# Tuning a minibinder against an NTF2 family protein

The target, a nuclear transport factor 2 family protein from Gammaproteobacteria: MTTRTLEQRISDLEDLSAIEQLRHRYWLALMDKKVDELLDCFAEDARLEYGFGIVLEGKAAIDEFFQGLLKAPDLIRQVPRGANRQITLIDPETAKGRWLVEVVVVRESQEKGTRIGVQYFEDYRKVAGHWRIATMKNDYLSFESVELKDGP

The starting binder, 64 residues long: MTKKEIEEKAYKLLLEFMNISGPGVPYDFKDEMLKSDDVDEEEKELLRENFEIFKKQYLKIFGH

The predicted pose of the binder on its target:
Amino acid sequence: MTTRTLEQRISDLEDLSAIEQLRHRYWLALMDKKVDELLDCFAEDARLEYGFGIVLEGKAAIDEFFQGLLKAPDLIRQVPRGANRQITLIDPETAKGRWLVEVVVVRESQEKGTRIGVQYFEDYRKVAGHWRIATMKNDYLSFESVELKDGP
Amino acid sequence: MTKKEIEEKAYKLLLEFMNISGPGVPYDFKDEMLKSDDVDEEEKELLRENFEIFKKQYLKIFGH
């Protein structure tokens, strides 16, 4: 059963592309501080293991957290980048992903920027024809100070 | 103090501490702040009593 029809192979490529676009929408929504667009990336019952034992369950908890994060008065910008993705299709409506992520965060209250390395381990679910993040687990890898030309 | 006031104070204290010690203390910030001469006793007690709030504020500093 390793042979797939042409239609099945095209559908798999479309799903891989759609999941990649979902992650891009997430990171662009973060950078643009568009909380509603960020929330739309998650399944209604999404579960985020965000770090330090903090778990956000459901869109209400996720909303509260990201409203605070993105509306912090000192946040000037974040520049998130994802790379080295591995996306595994499990069945037509579920998939898993692993990403290496780098974020540069610039805050008015800090003299230097912060560069953070993190891995995401995720489950994706197709909901009404649209891929959503069902679970997300962060594994922090590195933290660096970044010199800013004119300060934050 | 209200929850909102604690959240705002925790956020500010964490940022000030990170300016002193650098950004590389994410899992040890409680122990590092409690040991630091740059954090006064009132601030240390606030951290001890409100550690779950401090954890959430710390994660918000990282973004992503």

The target site combines strands rich in aromatic and aliphatic residues (including Y50, I54, I116, Y120, Y140 and F143), helical positions such as Y26, E64 and F65, and loops bearing F52, D74 and Q110.

Every structure and binding outcome here comes from computation, with no experiment behind it. Each step modifies the best design so far, called the reference. Substitutions always refer to the binder.

## 1. E52->T

Q: E52->T would impair predicted recognition of the target. True?

A: Not true; predicted recognition stays about level. The binder finds no reliable placement with either residue at this helix 3 position, so the starting design remains the reference.

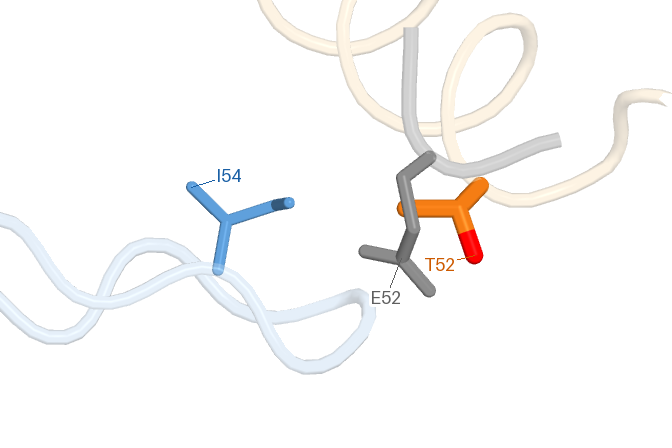
E52->T near target I54, with the old side chain gray, the new one orange and target residues blue. Only one of the repeated predictions is pictured each time, with dashes for its possible hydrogen bonds; a bond that most other predictions lack is treated as absent in the text.

## 2. Y11->R, F62->I, H64->N

Q: Is the combined effect of Y11->R, F62->I and H64->N on predicted affinity positive, negative, or null?

A: Strongly positive. A defined complex appears. R11, in helix 1, forms a salt bridge with target D74, despite the like charge of target R107 nearby. I62, in helix 3, rests against target I116, Y140 and F143. The terminal N64 hydrogen-bonds to target Y120 and Y140, and through its backbone to Y26, Q78 and Y120. No single substitution can claim the credit, and all three enter the new reference.

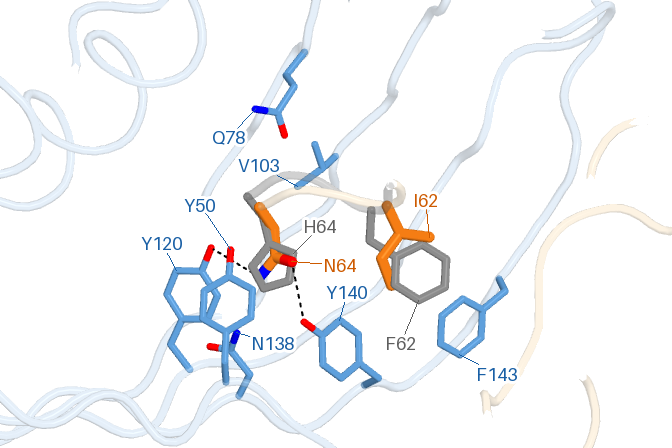
H64->N and F62->I with target Q78, Y120, Y140 and F143.

## 3. K60->R

Q: Is predicted binding lost with K60->R?

A: Yes, it declines sharply, leaving no dependable pose. In helix 3, K60 pairs with target E64 while lying along target F65, G68 and L69. Arginine keeps the charge, so its broader tip may be the problem.

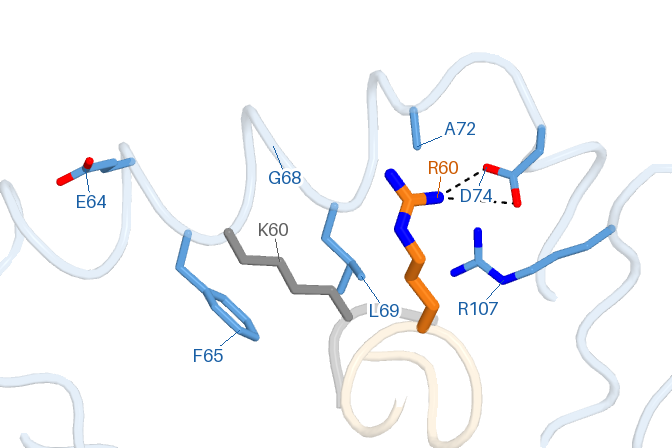
K60->R with target E64, F65, L69 and R107.

## 4. R11->V, N19->T, L59->A

Q: Relative to the reference, is the R11->V, N19->T, L59->A variant a tighter or looser predicted binder?

A: Much looser, with uncertain placement. Valine cannot form R11's salt bridge, threonine may miss N19's hydrogen bonds to the backbone of target S109 and E111, and alanine cannot fill L59's space among target Y50, F52, I54, F65 and Y140. Any of these could matter.

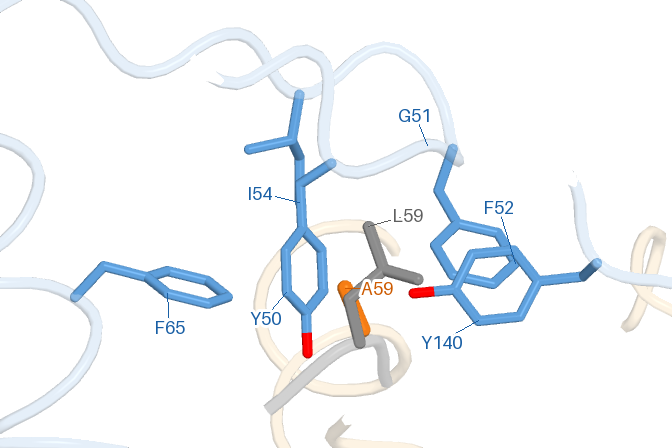
L59->A among target Y50, F52, I54, F65 and Y140.

## 5. I62->Y

Q: I62->Y would impair predicted recognition. True?

A: True, severely, and the complex is no longer well defined. A hydroxyl-bearing ring may be too bulky for isoleucine's spot beside target I116, Y140 and F143.

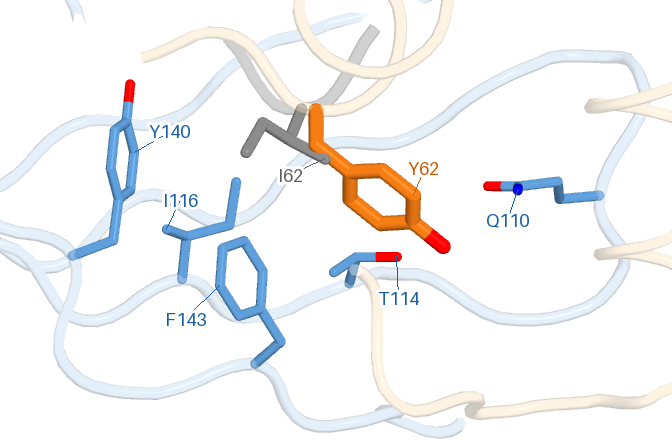
I62->Y beside target I116, Y140 and F143.

## 6. R11->M

Q: Is the effect of R11->M on predicted affinity positive, negative, or null?

A: Strongly negative, and the pose becomes unreliable. Methionine is long but neutral, which suggests that pairing with target D74 outweighs any repulsion from target R107.

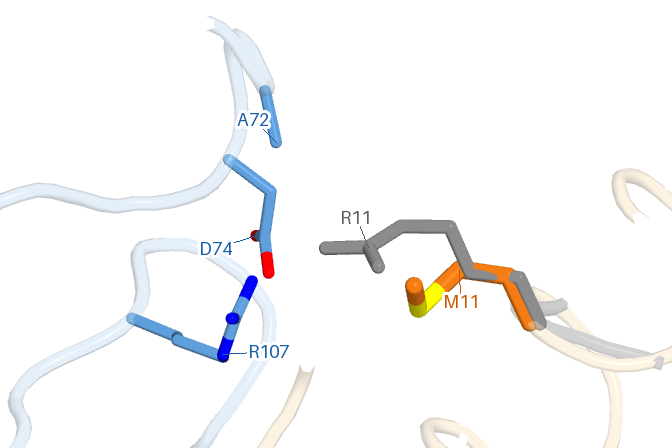
R11->M near target D74 and R107.

## 7. R11->Y, M18->F, N64->V

Q: Is predicted binding lost with R11->Y, M18->F and N64->V?

A: Yes, it falls steeply, and no clear pose emerges. Tyrosine lacks R11's charge, valine lacks N64's hydrogen-bonding amide, and phenylalanine adds bulk where M18 only grazes target Q110 and T114. Their effects cannot be separated.

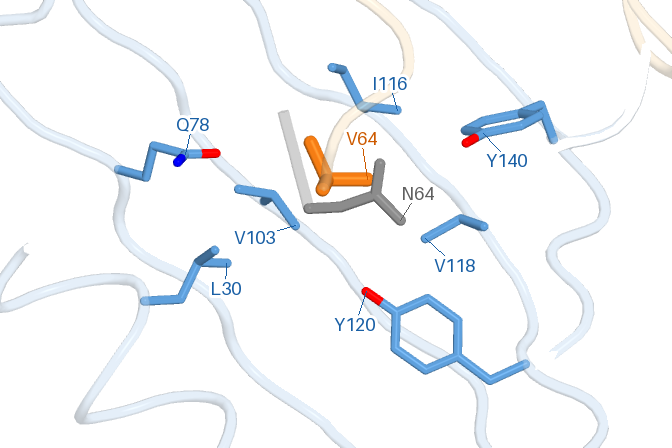
N64->V among target Q78, V103, Y120 and Y140.

## 8. P23->F, K56->L, Y58->K

Q: Is the P23->F, K56->L, Y58->K variant predicted to bind more tightly or loosely than the reference?

A: Far more loosely, without a settled position. The loop residue P23 had nestled against target T114, F143 and E144, while K56 formed a salt bridge with target E64. Losing proline's rigidity or that charge could contribute, as could replacing Y58.

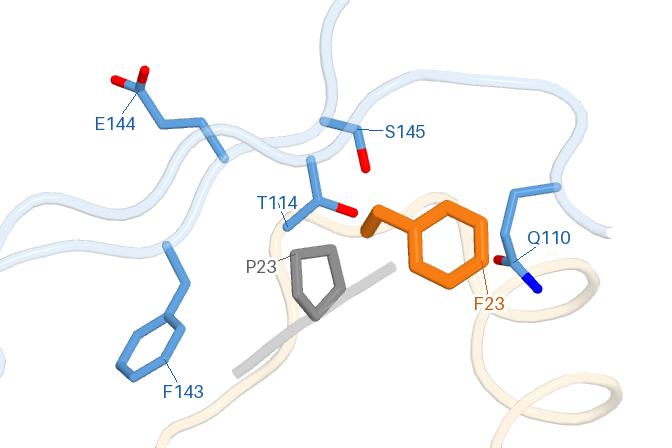
P23->F, overlaid on the reference pose, near target T114, F143 and E144.

## 9. Y58->F

Q: Y58->F would impair predicted recognition. True?

A: True, and greatly: the placement becomes doubtful. Y58, in helix 3, only brushes target F143, so its contacts do not explain why removing a hydroxyl costs so much.

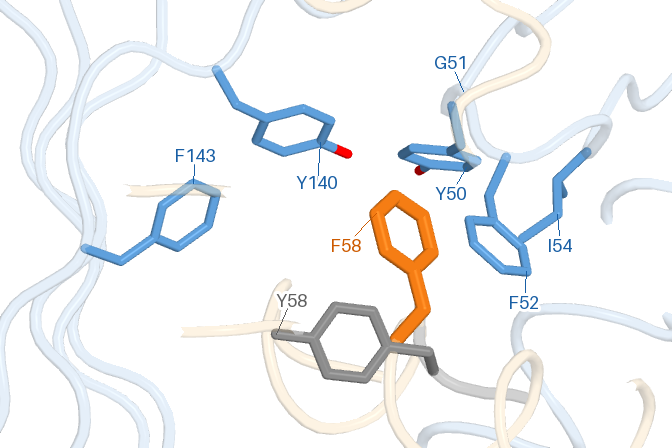
Y58->F near target F52, Y140 and F143.

## 10. I62->M

Q: Is the effect of I62->M on predicted affinity positive, negative, or null?

A: Strongly negative, with no trustworthy pose. Methionine is hydrophobic too, but flexible and unbranched. The surface around target Y140 seems to demand a particular shape.

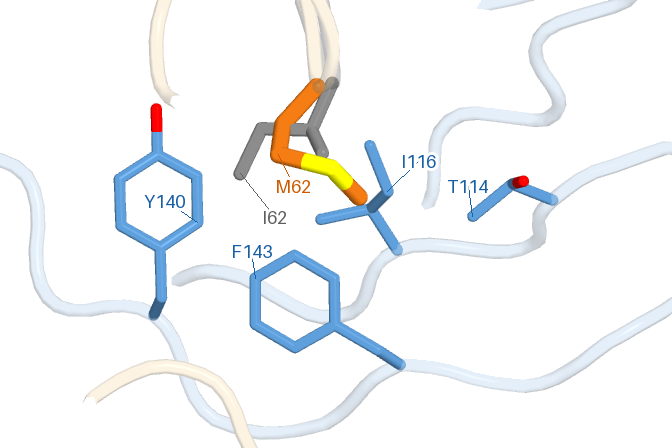
I62->M beside target I116, Y140 and F143.

## 11. E52->A, K55->R, N64->L

Q: Is predicted binding lost with E52->A, K55->R and N64->L?

A: Yes, it drops heavily, and the binder has no clear seat. E52 had scarcely reached target I54, whereas K55 hydrogen-bonded to the backbone of target F52. Losing N64's amide is a plausible cause, though this step cannot isolate it.

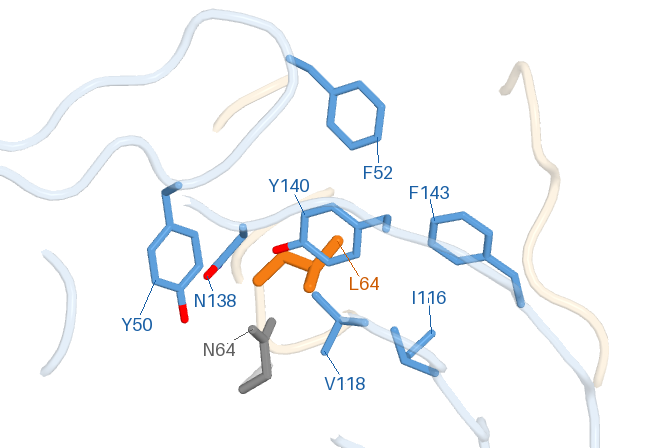
N64->L, overlaid on the reference pose, near target V118, N138 and Y140.

## 12. P26->E

Q: Relative to the reference, is P26->E a tighter or looser predicted binder?

A: Much looser, with an unresolved pose. P26, in helix 2, leans on target F52. A flexible, charged glutamate is probably a poor partner for that ring.

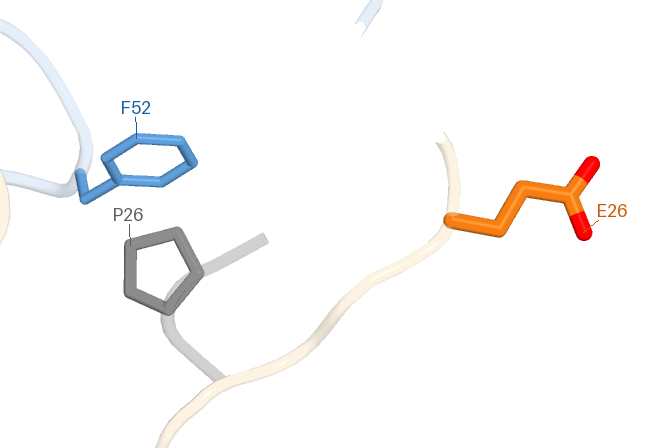
P26->E, overlaid on the reference pose, beside target F52.

## 13. L15->Q, Y58->I, I61->E

Q: L15->Q, Y58->I and I61->E together would impair predicted recognition. True?

A: True, by a wide margin, and no convincing complex forms. L15 and I61 had made backbone hydrogen bonds to target Q110 and R107, respectively. Polar replacements could in principle keep those, so I61's lost packing against R107, or the change at sensitive Y58, may matter more.

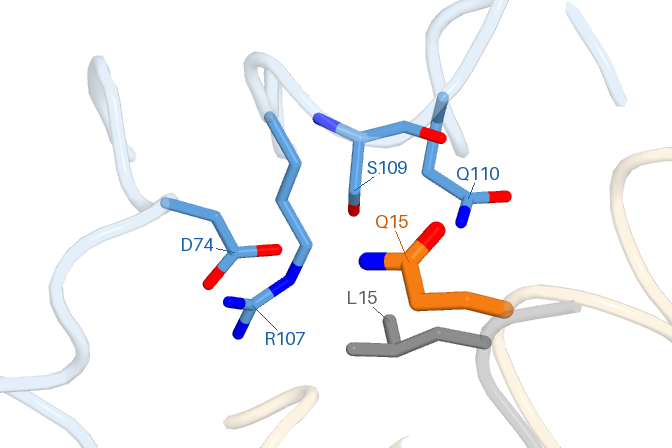
L15->Q, overlaid on the reference pose, near target R107, S109 and Q110.

## 14. K60->M

Q: Is the effect of K60->M on predicted affinity positive, negative, or null?

A: Negative, though the pose survives. Methionine keeps the contacts with target F65 and G68 and the backbone bond to target R107, but loses the E64 salt bridge and the L69 contact. Other contacts shift too. A slender chain seems to preserve the fit, with lysine's charge adding strength.

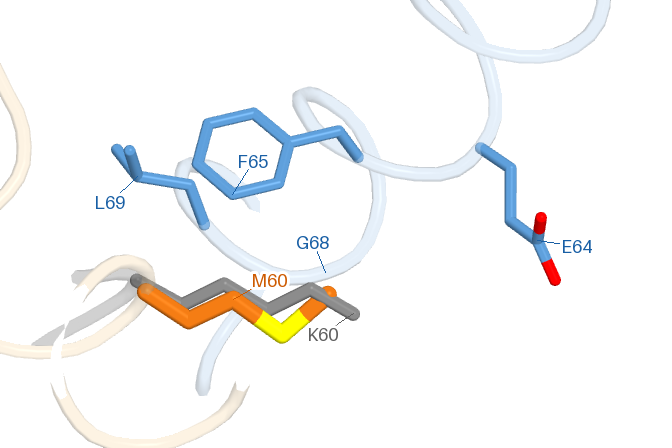
K60->M with target E64, F65, G68 and L69.

## 15. P26->M

Q: Is predicted binding lost with P26->M?

A: Yes, it declines greatly, and the placement is unreliable. A hydrophobic replacement also fares poorly beside target F52, suggesting that proline's compact ring or backbone constraint is what counts.

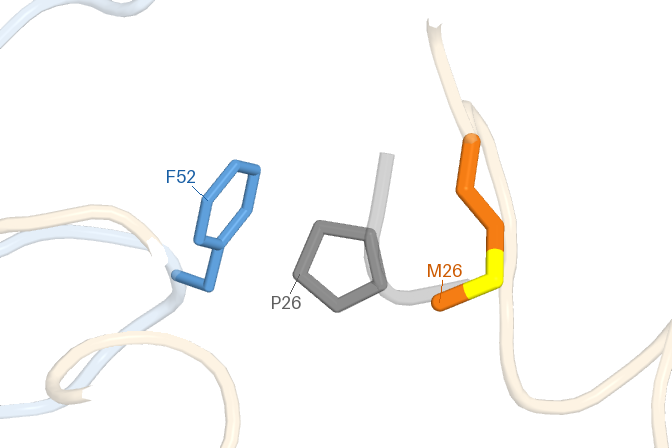
P26->M, overlaid on the reference pose, beside target F52.

## 16. I62->V

Q: Relative to the reference, is I62->V a tighter or looser predicted binder?

A: Far looser, with no stable placement. Valine keeps the branching but is a carbon shorter. Alongside the tyrosine and methionine results, this suggests that both reach and shape matter near target Y140.

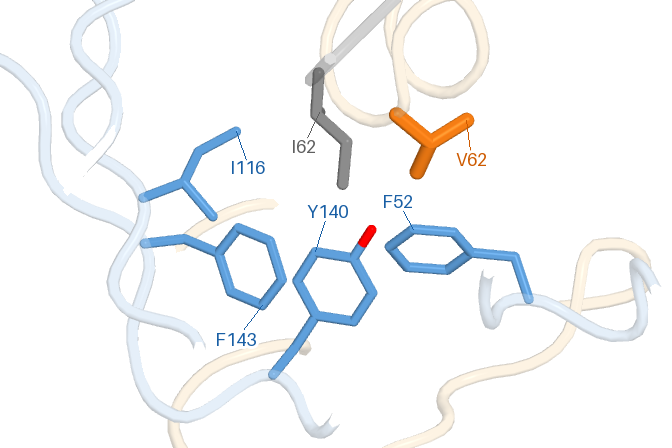
I62->V beside target I116, Y140 and F143.

## 17. N64->L

Q: N64->L alone would impair predicted recognition. True?

A: True, substantially, although a pose remains. Leucine contacts target V103, V118 and Y140, and its backbone bonds to target Y26 and Y50. But the bonds to target Q78, Y120 and Y140 disappear. Added hydrophobic contact apparently cannot replace that polar network.

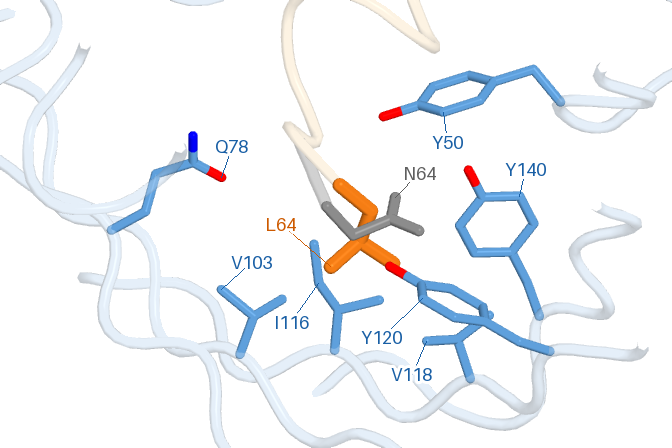
N64->L among target V103, V118, Y120 and Y140.

## 18. V25->S

Q: Is the effect of V25->S on predicted affinity positive, negative, or null?

A: Strongly positive. This loop position trades valine's contact with target F143 for serine's with target F52. The smaller, polar residue may let the loop settle better, though the swap alone hardly explains so large a gain. S25 joins the reference.

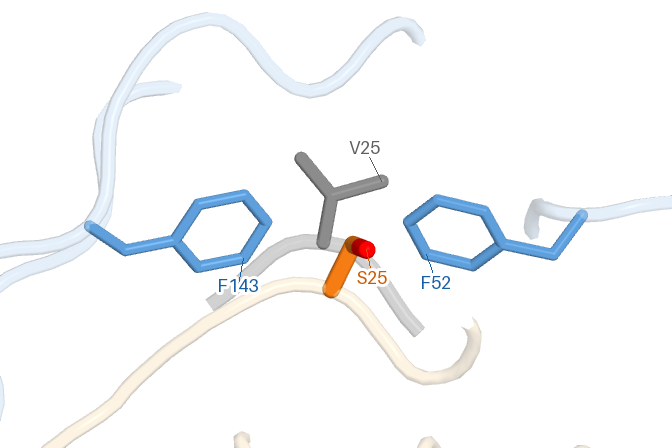
V25->S with target F52 and F143.

## 19. P23->N, K55->R, K60->Y

Q: Is predicted binding lost with P23->N, K55->R and K60->Y?

A: Yes, it declines sharply, despite a retained pose. N23 gains hydrogen bonds to target T114 and S145, and R55 adds contact with target F52. However, Y60 cannot form a salt bridge with target E64, and K56 loses its own. N19 and N64 also shed hydrogen bonds. Lost charge pairing may contribute, but no substitution is isolated.

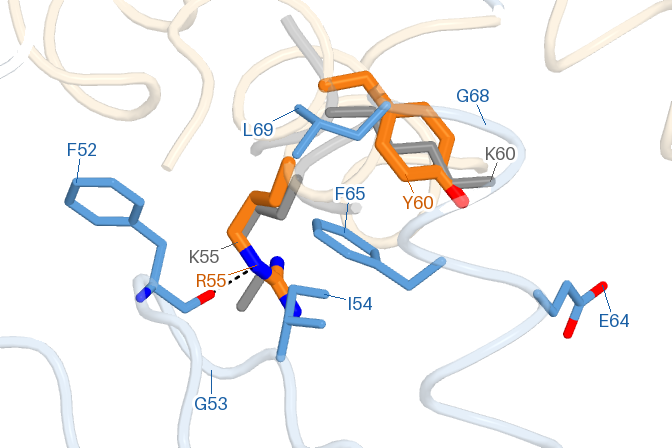
K60->Y and K55->R with target F52, I54, E64 and F65.

## What this target wants

The best design comes from step 18 and carries Y11->R, V25->S, F62->I and H64->N. Its interface is confidently modelled, and its predicted binding far exceeds the start's.

Its sequence: MTKKEIEEKARKLLLEFMNISGPGSPYDFKDEMLKSDDVDEEEKELLRENFEIFKKQYLKIIGN

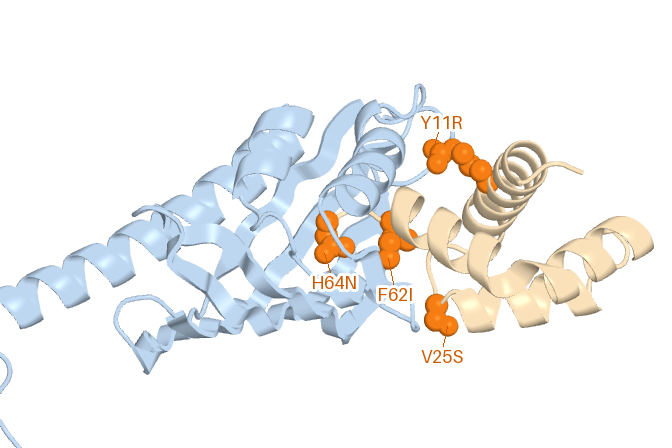
The final complex, with the target pale blue, the binder pale orange and side chains that differ from the start as orange spheres.

The predictions favor close-fitting hydrophobic residues in the binder's helix 3: isoleucine at 62 against target Y140, and probably leucine at 59 amid target Y50, F52, I54 and F65, though L59 is never changed alone. At binder position 64, they favor asparagine, whose amide bonds to target Y120, N138 and Y140.

They also favor specific charges: binder R11 facing target D74, and binder K60, accompanied by K56, facing target E64. Beside target F52, the binder does best with a small serine at 25 and proline at 26. Binder Y58 is worth keeping, for reasons its contacts do not reveal.

The substitutions to avoid are those that neutralize the salt bridges, make position 64 hydrophobic or replace P26. Even conservative swaps such as K60->R, Y58->F and I62->V are predicted to be costly.